The binder covers a patch of short strands and their neighbouring loops on a molybdenum-dependent transcriptional regulator from Pseudomonas. The patch offers nonpolar side chains and exposed backbone, with charged residues around them. The binder is a 124-residue nanobody that reaches this surface mainly through CDR2 and CDR3. All structures and outcomes here come from computed models, and none from a bench measurement.

Target sequence, possibly a single domain of the protein: MSLPTLLSQHIVRRPQRIALLQHIAEQGSITRAAKSAGLSYKAAWDAIDELNNLAQKPLVERSVGGKGGGGAKLSSEGERVLRLYQKLQALQAQVLEAAEEASDLDLLGRLMLRTSARNQLHGKVVAIDAQGRNDRIRLELAEGLLIDAQITHDSTLRLELETGTEVVALIKAGWLELLGIDQAATHGNNCLKGTIEEILDAEDSPSEVRIGLPNGQTLCALAEPLHLKNLGLAAGKPVQVQFAPSNILLGTPL

Starting nanobody: QVQLQQSGGGLVQAGGSLRLSCAASGRTSDIRIMGWFRQAPGKEREFVGGIFWGGDYTTYADSVRGRFTISRDDAKATVYLQMNSLKPEDTAVYYCATDNAVGLLTDESYYDIWGQGTQVTVSS

Structure prediction before any mutation:
């Protein structure tokens, strides 16, 4: 996990831990910073350890033996992290103030999700079925248009998912399987019917297939040209796209 | 494989109520979606309402929303269609259907297995 990714997650998910860094910088004391952040001394220390481990560098330096108890200060990396956090906060406030329509906020949320996944399907959580270490999250993409995602229980908690939460489903193009319109889907998979909008051939690579869904969203799948030929698939033709619930990553928009 | 057995239907006066049943047997753990469709004489089959199996999600066609309710009895692997405030326009053969993949509840092409149908007649 890169440092920008770490900061992004802590801005959205764990703002009190970044606030602890700010209190340490201002007060020079973990004890006083913990009190200001509403944390016990142990909880503050555990949070500092987690941040140091995630950053792969120490963000807080401890000094021992001064009057007034144990001292602390931010390392040079800790100061850089806090400065970047403050800049990101200011930029987020400016972007939110500049947005004029709900569609602008939705677009900005998608742009703020950094991902290698080609496909981003927007939906709403309509059910969570807890199954021990994994949860099955049911998403509505449009009325009656559903997909299932299987994620870890820890991810459900970290994303704070509940019924009604808006999410983005992230799926790599290589994880989508194309079927002919009359082929049966695999048991337990998601299966969406759509229309092929475009096929982009590539030398020495699978073709990219763009598929329009009923709700106006699009998918990009990878397919070997021979597979497309054998199924009779071409632009304008109907197609099915299947994918396993375990091949979906979930994120929340900003 | 899943098999569907329908029951309930019959003749009722306008404003009355009926409850249809759709009992699943066989590998019912395979079920992911279940839907109700209807076909009036001389018309195309149309969606009535659907349920996602194992959750609380239901959806309905606009023509029946607020009047029809889908419920489920997991122990009996049975789905019910409670039809209230019936109108002569509700006269049709009603079908339940199911599939073992997740997708679009409102489109009949997403459903592989169908019940035998049951007649509902609403008199003036």
């Amino acid at each position: 996990m890169s440092l920008p990714t770490l900061l992004s997650q802590h801005i959205v998910r764990r703002p009190q831990r970044i606030a602890l860094l700010q209190h340490i910088a201002e007060q020079g004391s973990i004890t006083r910073a913990a009190k200001s952040a509403g944390l016990s001394y142990k909880a503050a220390w555990d949070a500092i350890d987690e941040l140091n481990n995630l950053a792969q560098k120490p963000l807080v330096e401890r000094s021992v033996g001064g009057k007034g108890g144990g001292g602390a200060k931010l390392s040079s990396e800790g100061e850089r992290v806090l400065r970047l956090y403050q800049k990101l906060q200011a930029l987020q406030a400016q972007v939110l103030e500049a947005a004029e329509e709900a569609s602008d906020l939705d677009l900005l949320g998608r742009l703020m999700l950094r991902t290698s996944a080609r496909n981003q399907l927007h939906g709403k959580v309509v059910a969570i079925d807890a199954q021990g270490r994994n949860d099955r999250i049911r998403l509505e993409l449009a009325e009656g248009l559903l997909i299932d995602a299987q994620i870890t229980h820890d991810s459900t908690l970290r994303l704070e998912l509940e019924t009604g939460t808006e999410v983005v489903a992230l799926i790599k193009a290589g994880w989508l399987e194309l079927l002919g319109i009359d082929q049966a889907a695999t048991h337990g998979n998601n299966c969406l019917k759509g229309t092929i909008e475009e096929i982009l051939d590539a030398e020495d690579s699978p073709s990219e297939v763009r598929i329009g869904l009923p709700n106006g969203q699009t998918l990009c799948a990878l397919a070997e040209p021979l597979h497309l030929k054998n199924l009779g698939l071409a632009a304008g033709k109907p197609v099915q796209v299947q994918f396993a619930p375990s091949n979906i990553l979930l994120g929340t928009p900003l | 494989q899943v098999q569907l057995q329908q029951s309930g239907g019959g003749l009722v006066q306008a404003g009355g109520s009926l409850r249809l049943s759709c009992a699943a047997s066989g590998r019912t753990s395979d079920i992911r979606i279940m839907g109700w469709f209807r076909q009036a004489p001389g018309k195309e089959r149309e969606f009535v309402g659907g349920i996602f199996w194992g959750g609380d999600y239901t959806t309905y066609a606009d023509s029946v929303r607020g009047r029809f309710t889908i419920s489920r009895d997991d122990a009996k692997a049975t789905v019910y269609l409670q039809m209230n405030s019936l109108k002569p326009e509700d006269t049709a053969v009603y079908y339940c259907a199911t599939d073992n993949a997740v997708g679009l509840l409102t489109d009949e092409s997403y459903y592989d297995i169908w019940g035998q149908g049951t007649q509902v007649t609403v008199s003036s």

Numbering runs sequentially along each chain and follows no antibody scheme. Every substitution is in the binder. Each mutant is built on, and compared with, the baseline, meaning the best design so far.

The first mutant is D30N, in CDR1, and the predicted verdict is neutral for binding. Binder D30 rests against target H187. N30 keeps that contact and adds a hydrogen bond from its backbone to the histidine. Neither the new bond nor the loss of negative charge makes an appreciable difference, so the baseline keeps D30.

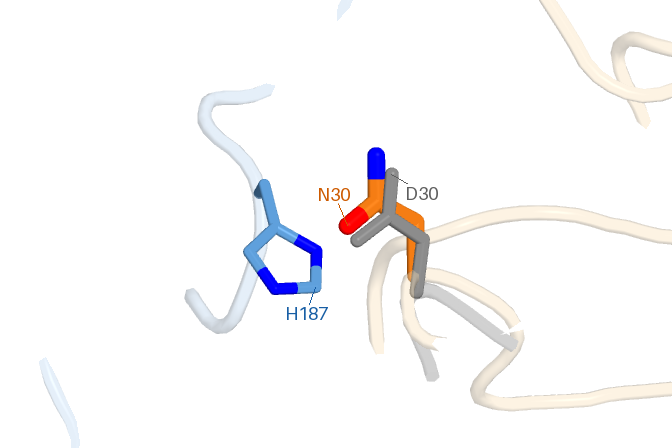
D30N beside target H187, with the old side chain in gray, the new one in orange and target residues in blue. Only one of the repeated predictions is pictured each time, with dashes for its possible hydrogen bonds; the text follows the consensus of the predictions, so the two can differ.

G103T, in CDR3, probably leaves the binder holding the target far less tightly. Binder G103 makes a backbone-to-backbone hydrogen bond with target L146, and with threonine here the complex cannot be modelled reliably. Glycine lets a backbone approach closely and bend in ways other residues resist, and either property may matter here. G103 stays.

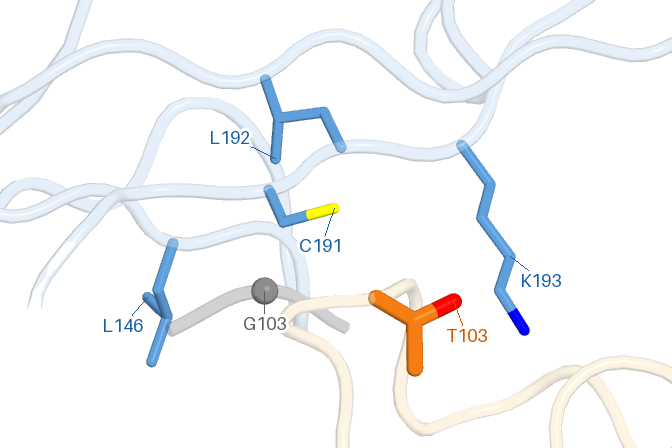
G103T with target L146, C191, L192 and K193.

Predicted affinity for the mutant combining D30N, G54K and Y57H drops sharply, and no dependable binding arrangement emerges. In the baseline's CDR2, G54 only grazes target R138, while Y57 lies across target V126, E140, G144 and L146, hydrogen bonding to E140 and the G144 backbone. Lysine could bring like charges together near R138, and histidine lacks tyrosine's reach. D30N was neutral alone, which casts suspicion on the CDR2 substitutions without separating them. None is kept.

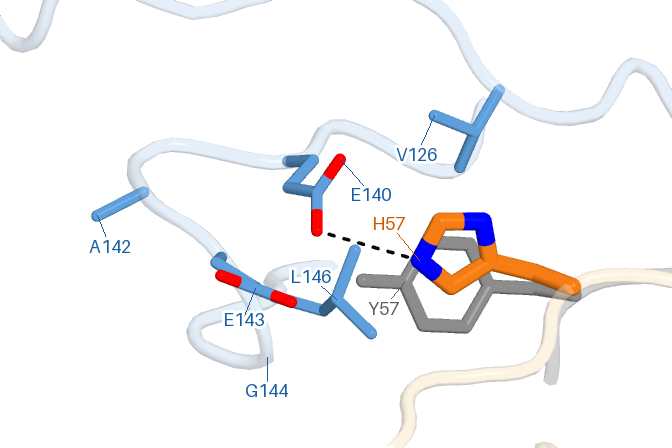
Y57H, one of this mutant's substitutions, with target V126, E140, G144 and L146.

For Y57F on its own, the computed verdict is strongly destabilizing for binding. The model no longer settles on a trustworthy complex. Phenylalanine retains the ring but lacks the hydroxyl, the only part of a tyrosine side chain that can make conventional hydrogen bonds. The likely lesson is that covering target V126 and L146 is not enough, and that the polar links around E140 and G144 matter too. Y57 stays.

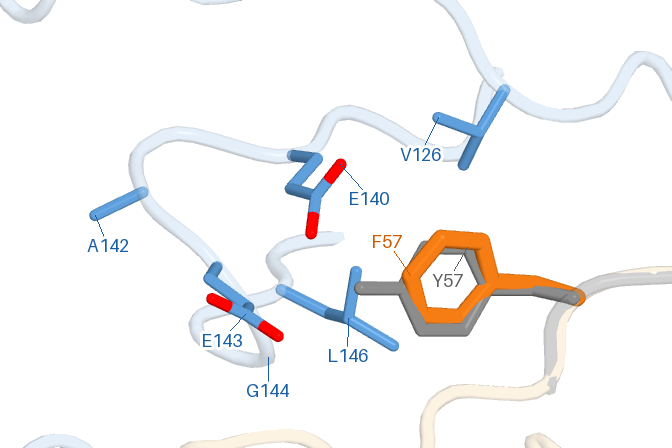
Y57F with target V126, E140, G144 and L146.

With G103S, the binder is expected to hold the target less tightly. The backbone hydrogen bond to target L146 disappears, and serine merely brushes G144, L146 and C191. Further away, binder D30 and N100 both leave target H187, and N100 loses its backbone bond to G188. Even a small side chain seems enough to shift the loop, and the baseline retains glycine.

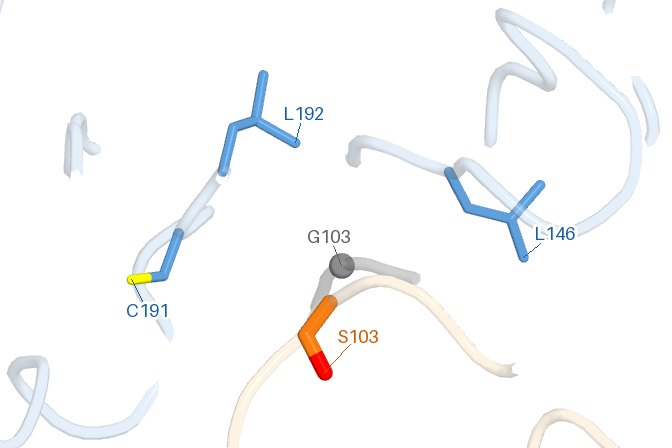
G103S with target L146, C191 and L192.

Predicted affinity falls steeply for S109D, in CDR3. Binder S109 hydrogen bonds to target K193 through both its side chain and its backbone. Aspartate might seem a natural partner for lysine, yet the mutant yields no credible complex, and the contacts do not explain why. A complementary charge is no guarantee of a good fit, and S109 remains.

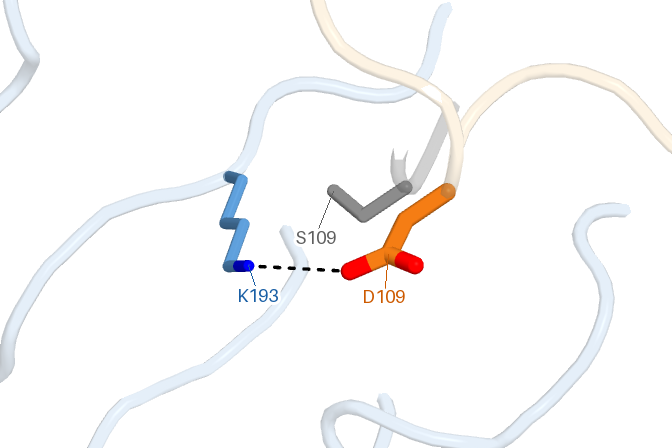
S109D beside target K193.

G103R is next, and its modelled verdict is destabilizing for binding. Arginine reaches a new hydrogen-bond partner, target Q240, but the backbone bond to L146 is lost. Binder N100 also loses its hold on target H187 and G188, and binder V102 its backbone bond to N189. One new side-chain bond apparently cannot pay for this disruption. Arginine fares less badly than the smaller threonine, so size alone does not order the outcomes at this position. G103 stays.

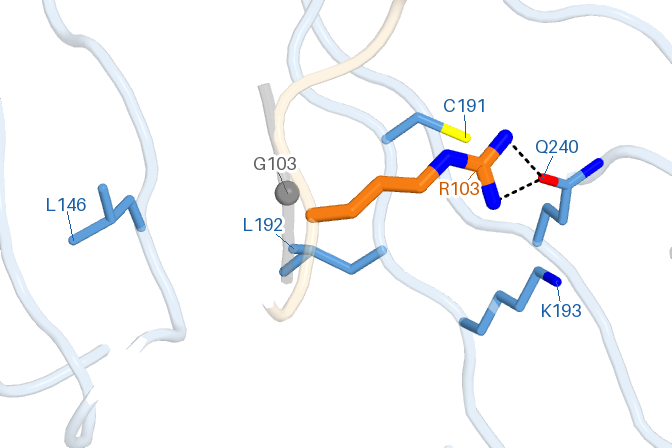
G103R with target L146, C191, K193 and Q240.

Together, D30G, L105Q and Y110D probably leave the binder attached much more weakly, with no reliable placement on the target. In the baseline, D30 contacts target H187, and L105 in CDR3 lies against G144 and L146 while bonding to the G144 backbone. Y110, also in CDR3, leans on target K193 and hydrogen bonds to its backbone. The mutant removes one side chain and swaps largely nonpolar surfaces for smaller or more polar ones. Any of these could be costly, and all are dropped.

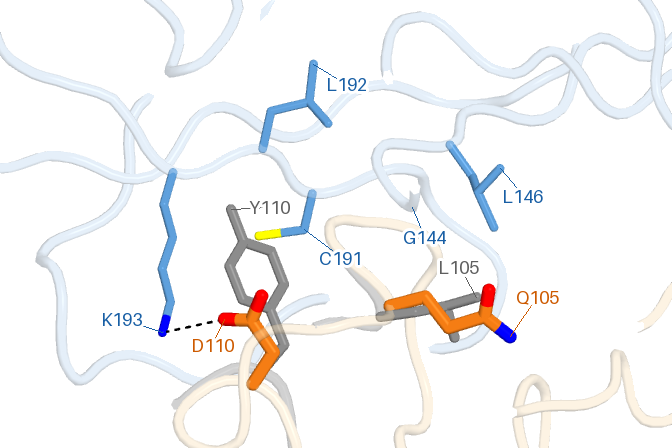
L105Q and Y110D with target G144, L146 and K193.

Predicted affinity for the D30R, V102I and L104I mutant goes down a long way, and its pose is too uncertain to read. Baseline V102, in CDR3, nestles against target L146, I147 and D148 and makes backbone bonds with N189 and C191. L104 covers target G144 and L145. The isoleucines preserve nonpolar character but alter shape, while R30 reverses the charge next to target H187. The blame cannot be assigned to one substitution, and the baseline is unchanged.

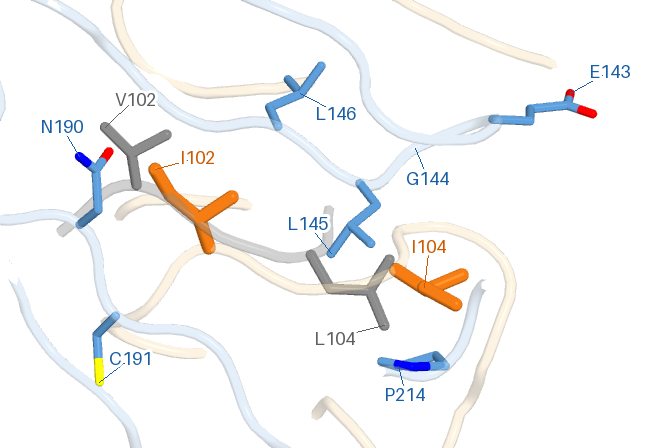
V102I and L104I with target G144, L145, L146, N190 and C191.

For A101T, in CDR3, the predicted verdict is stabilizing for binding. Alanine only skims target A185, N189 and C191, whereas threonine sits firmly against A185 and C191. In CDR1, binder R32 also gains a hydrogen bond to target H187. The slightly larger, branched side chain appears to fill space that alanine leaves empty. T101 enters the baseline.

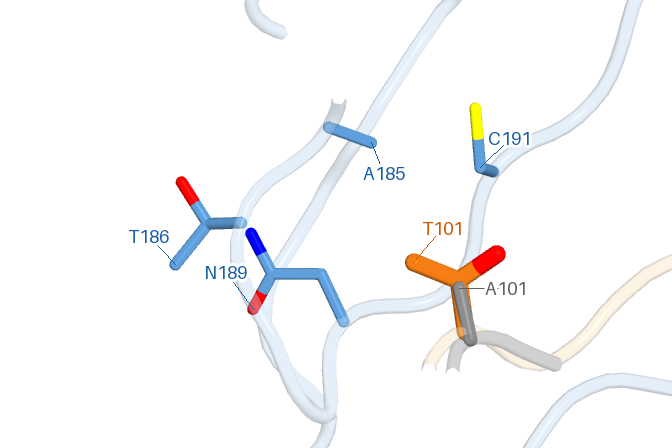
A101T with target A185, T186, N189 and C191.

The combination of G54N, G103E and L105F is expected to bind far less tightly, and the model finds no convincing complex. It alters the light contact of binder G54 with target R138, along with the CDR3 residues whose backbones bond to target L146 and G144. Every single replacement of G103 so far has done harm, which makes glutamate a plausible culprit, although the bulkier F105 and N54 could contribute. The A101T baseline stands.

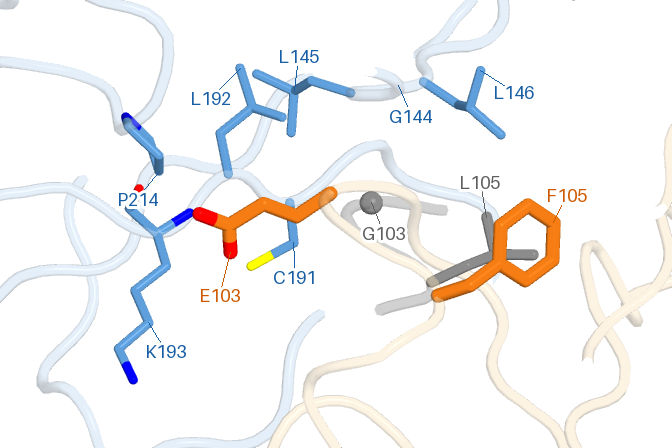
G103E and L105F with target G144, L145, L146 and C191.

Predicted affinity goes down for V102T. Threonine keeps the backbone bonds to target N189 and C191 and still meets L146 and I147, but it loses valine's contact with D148. The side chains have nearly the same shape, with a hydroxyl replacing a methyl group. The result therefore suggests that this site beside leucine and isoleucine prefers a fully nonpolar occupant. The baseline keeps V102.

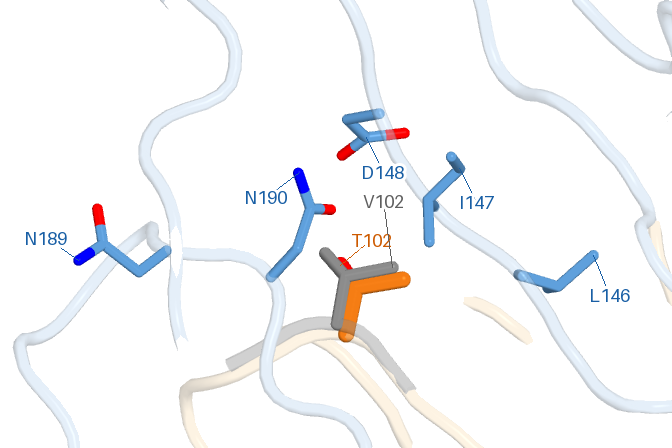
V102T with target L146, I147, D148, N189 and N190.

For L104P, the computed verdict is heavily destabilizing for binding, with no dependable docked structure. Leucine covers target G144 and L145 and sits between binder G103 and L105, both of which bond to the target's backbone. Proline offers less nonpolar reach and restricts the chain, so it may spoil the neighbours' geometry as well as its own contact. L104 stays.

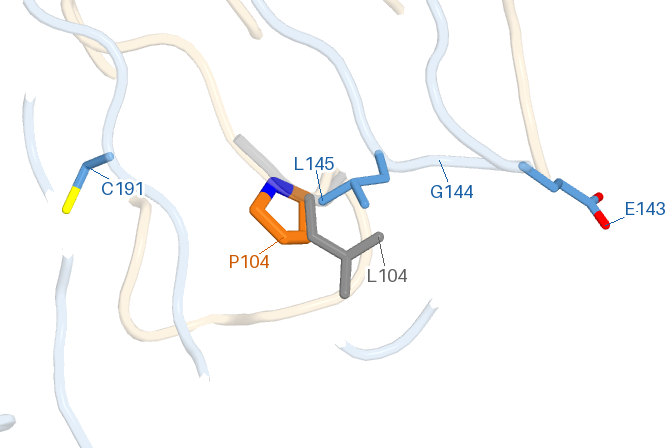
L104P with target E143, G144, L145 and C191.

N100T, in CDR3, probably leaves the binder gripping the target more tightly. Like asparagine, threonine lies against target H187 and makes a backbone bond with G188, but it also hydrogen bonds to H187. Binder V102 gains contact with target N190, while binder D30 and R32 lose their interactions with H187. The trade suggests that engaging this histidine from CDR3 is worth more than the CDR1 contacts given up. The baseline now carries N100T and A101T.

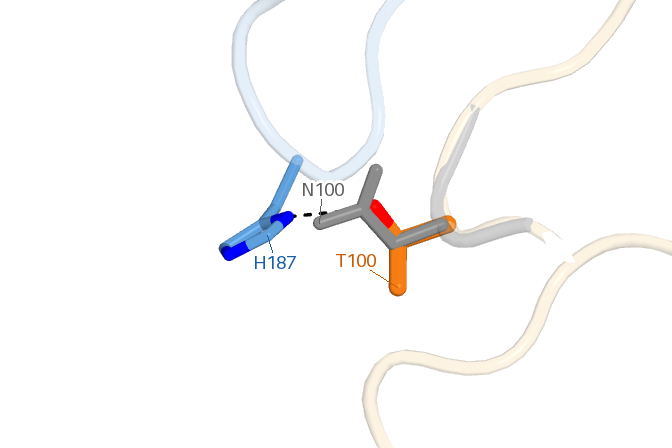
N100T beside target H187.

Predicted affinity drops greatly for the G54I, V102R and L104T mutant, which cannot be placed on the target with any certainty. In the current baseline, the G54 backbone hydrogen bonds to target R138, V102 contacts L146, I147, D148 and N190, and L104 covers G144 and L145. Arginine puts a long, charged group where even threonine was unfavorable, T104 shrinks a nonpolar contact, and I54 may strain the CDR2 backbone. Their effects are not separable, and none is carried forward.

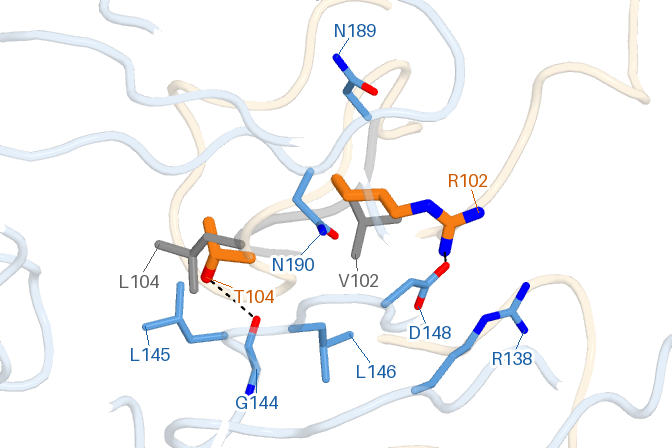
V102R and L104T with target G144, L145, L146, D148 and N190.

For F52M, G55S and V102I together, the predicted verdict is stabilizing for binding. In CDR2, M52 keeps phenylalanine's contacts with target R138 and L146 and exchanges D148 for V126, perhaps helped by its flexibility. Position 55 stays peripheral, its faint contact moving from target R138 to A127. I102 retains all of valine's partners and backbone bonds while adding nonpolar bulk. Binder Y57 no longer presses against target G144 but keeps its hydrogen bond there. No single substitution can take the credit, especially as V102I also appeared in a much poorer combination. All three join the baseline.

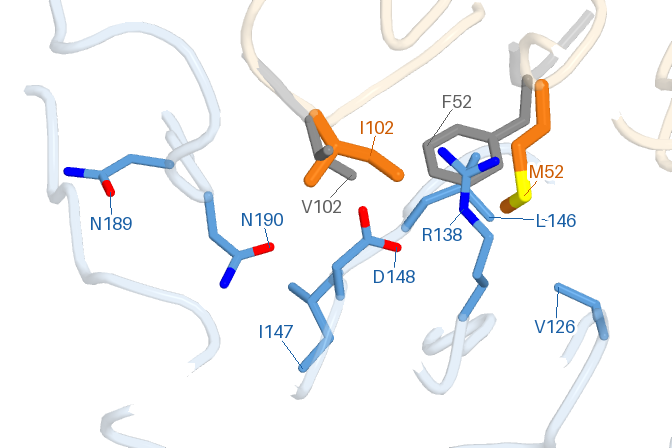
V102I and F52M with target V126, R138, L146, I147, D148 and N190.

This baseline is the best design overall. It carries F52M, G55S, N100T, A101T and V102I, and is predicted to bind far better than the starting nanobody, with a confidently modelled interface.

Final sequence: QVQLQQSGGGLVQAGGSLRLSCAASGRTSDIRIMGWFRQAPGKEREFVGGIMWGSDYTTYADSVRGRFTISRDDAKATVYLQMNSLKPEDTAVYYCATDTTIGLLTDESYYDIWGQGTQVTVSS

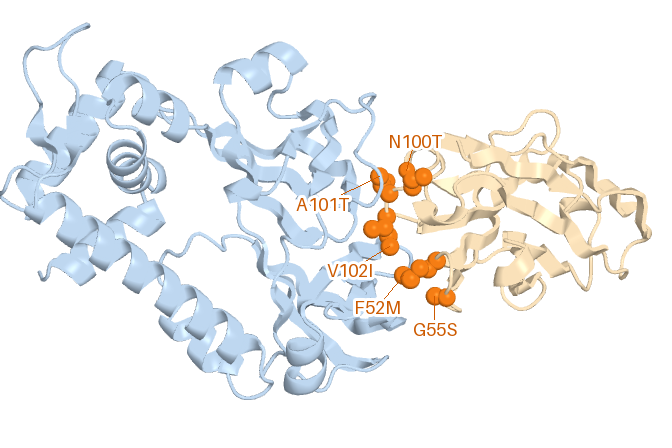
The final complex, with the target in pale blue, the binder in pale orange and the side chains that differ from the start as orange spheres.

On this target, the predictions favor a CDR3 whose residues 100 to 105 make backbone hydrogen bonds with target G144, L146, G188, N189 and C191. Within that stretch they favor threonine at 100 to engage target H187, threonine at 101 against A185 and C191, and nonpolar valine or isoleucine at 102 beside L146 and I147. Position 103 does best as glycine. Leucines at 104 and 105 cover target G144 to L146, though only 104 was varied alone.

In CDR2, the models favor tyrosine at 57, with its hydroxyl, near target E140 and G144, and accept methionine or phenylalanine at 52 over L146. Binder S109 and Y110 hold target K193. Binder T59 hydrogen bonds to target E143, and framework R65 forms a salt bridge with it, but neither was varied. The like-charge approach of binder R32 to target R136 in the final model is also untested.

The predictions argue against a side chain at 103, a polar residue at 102, proline at 104, aspartate at 109 and removal of the Y57 hydroxyl. They favor modest changes that improve the fit while leaving the backbone pairing intact.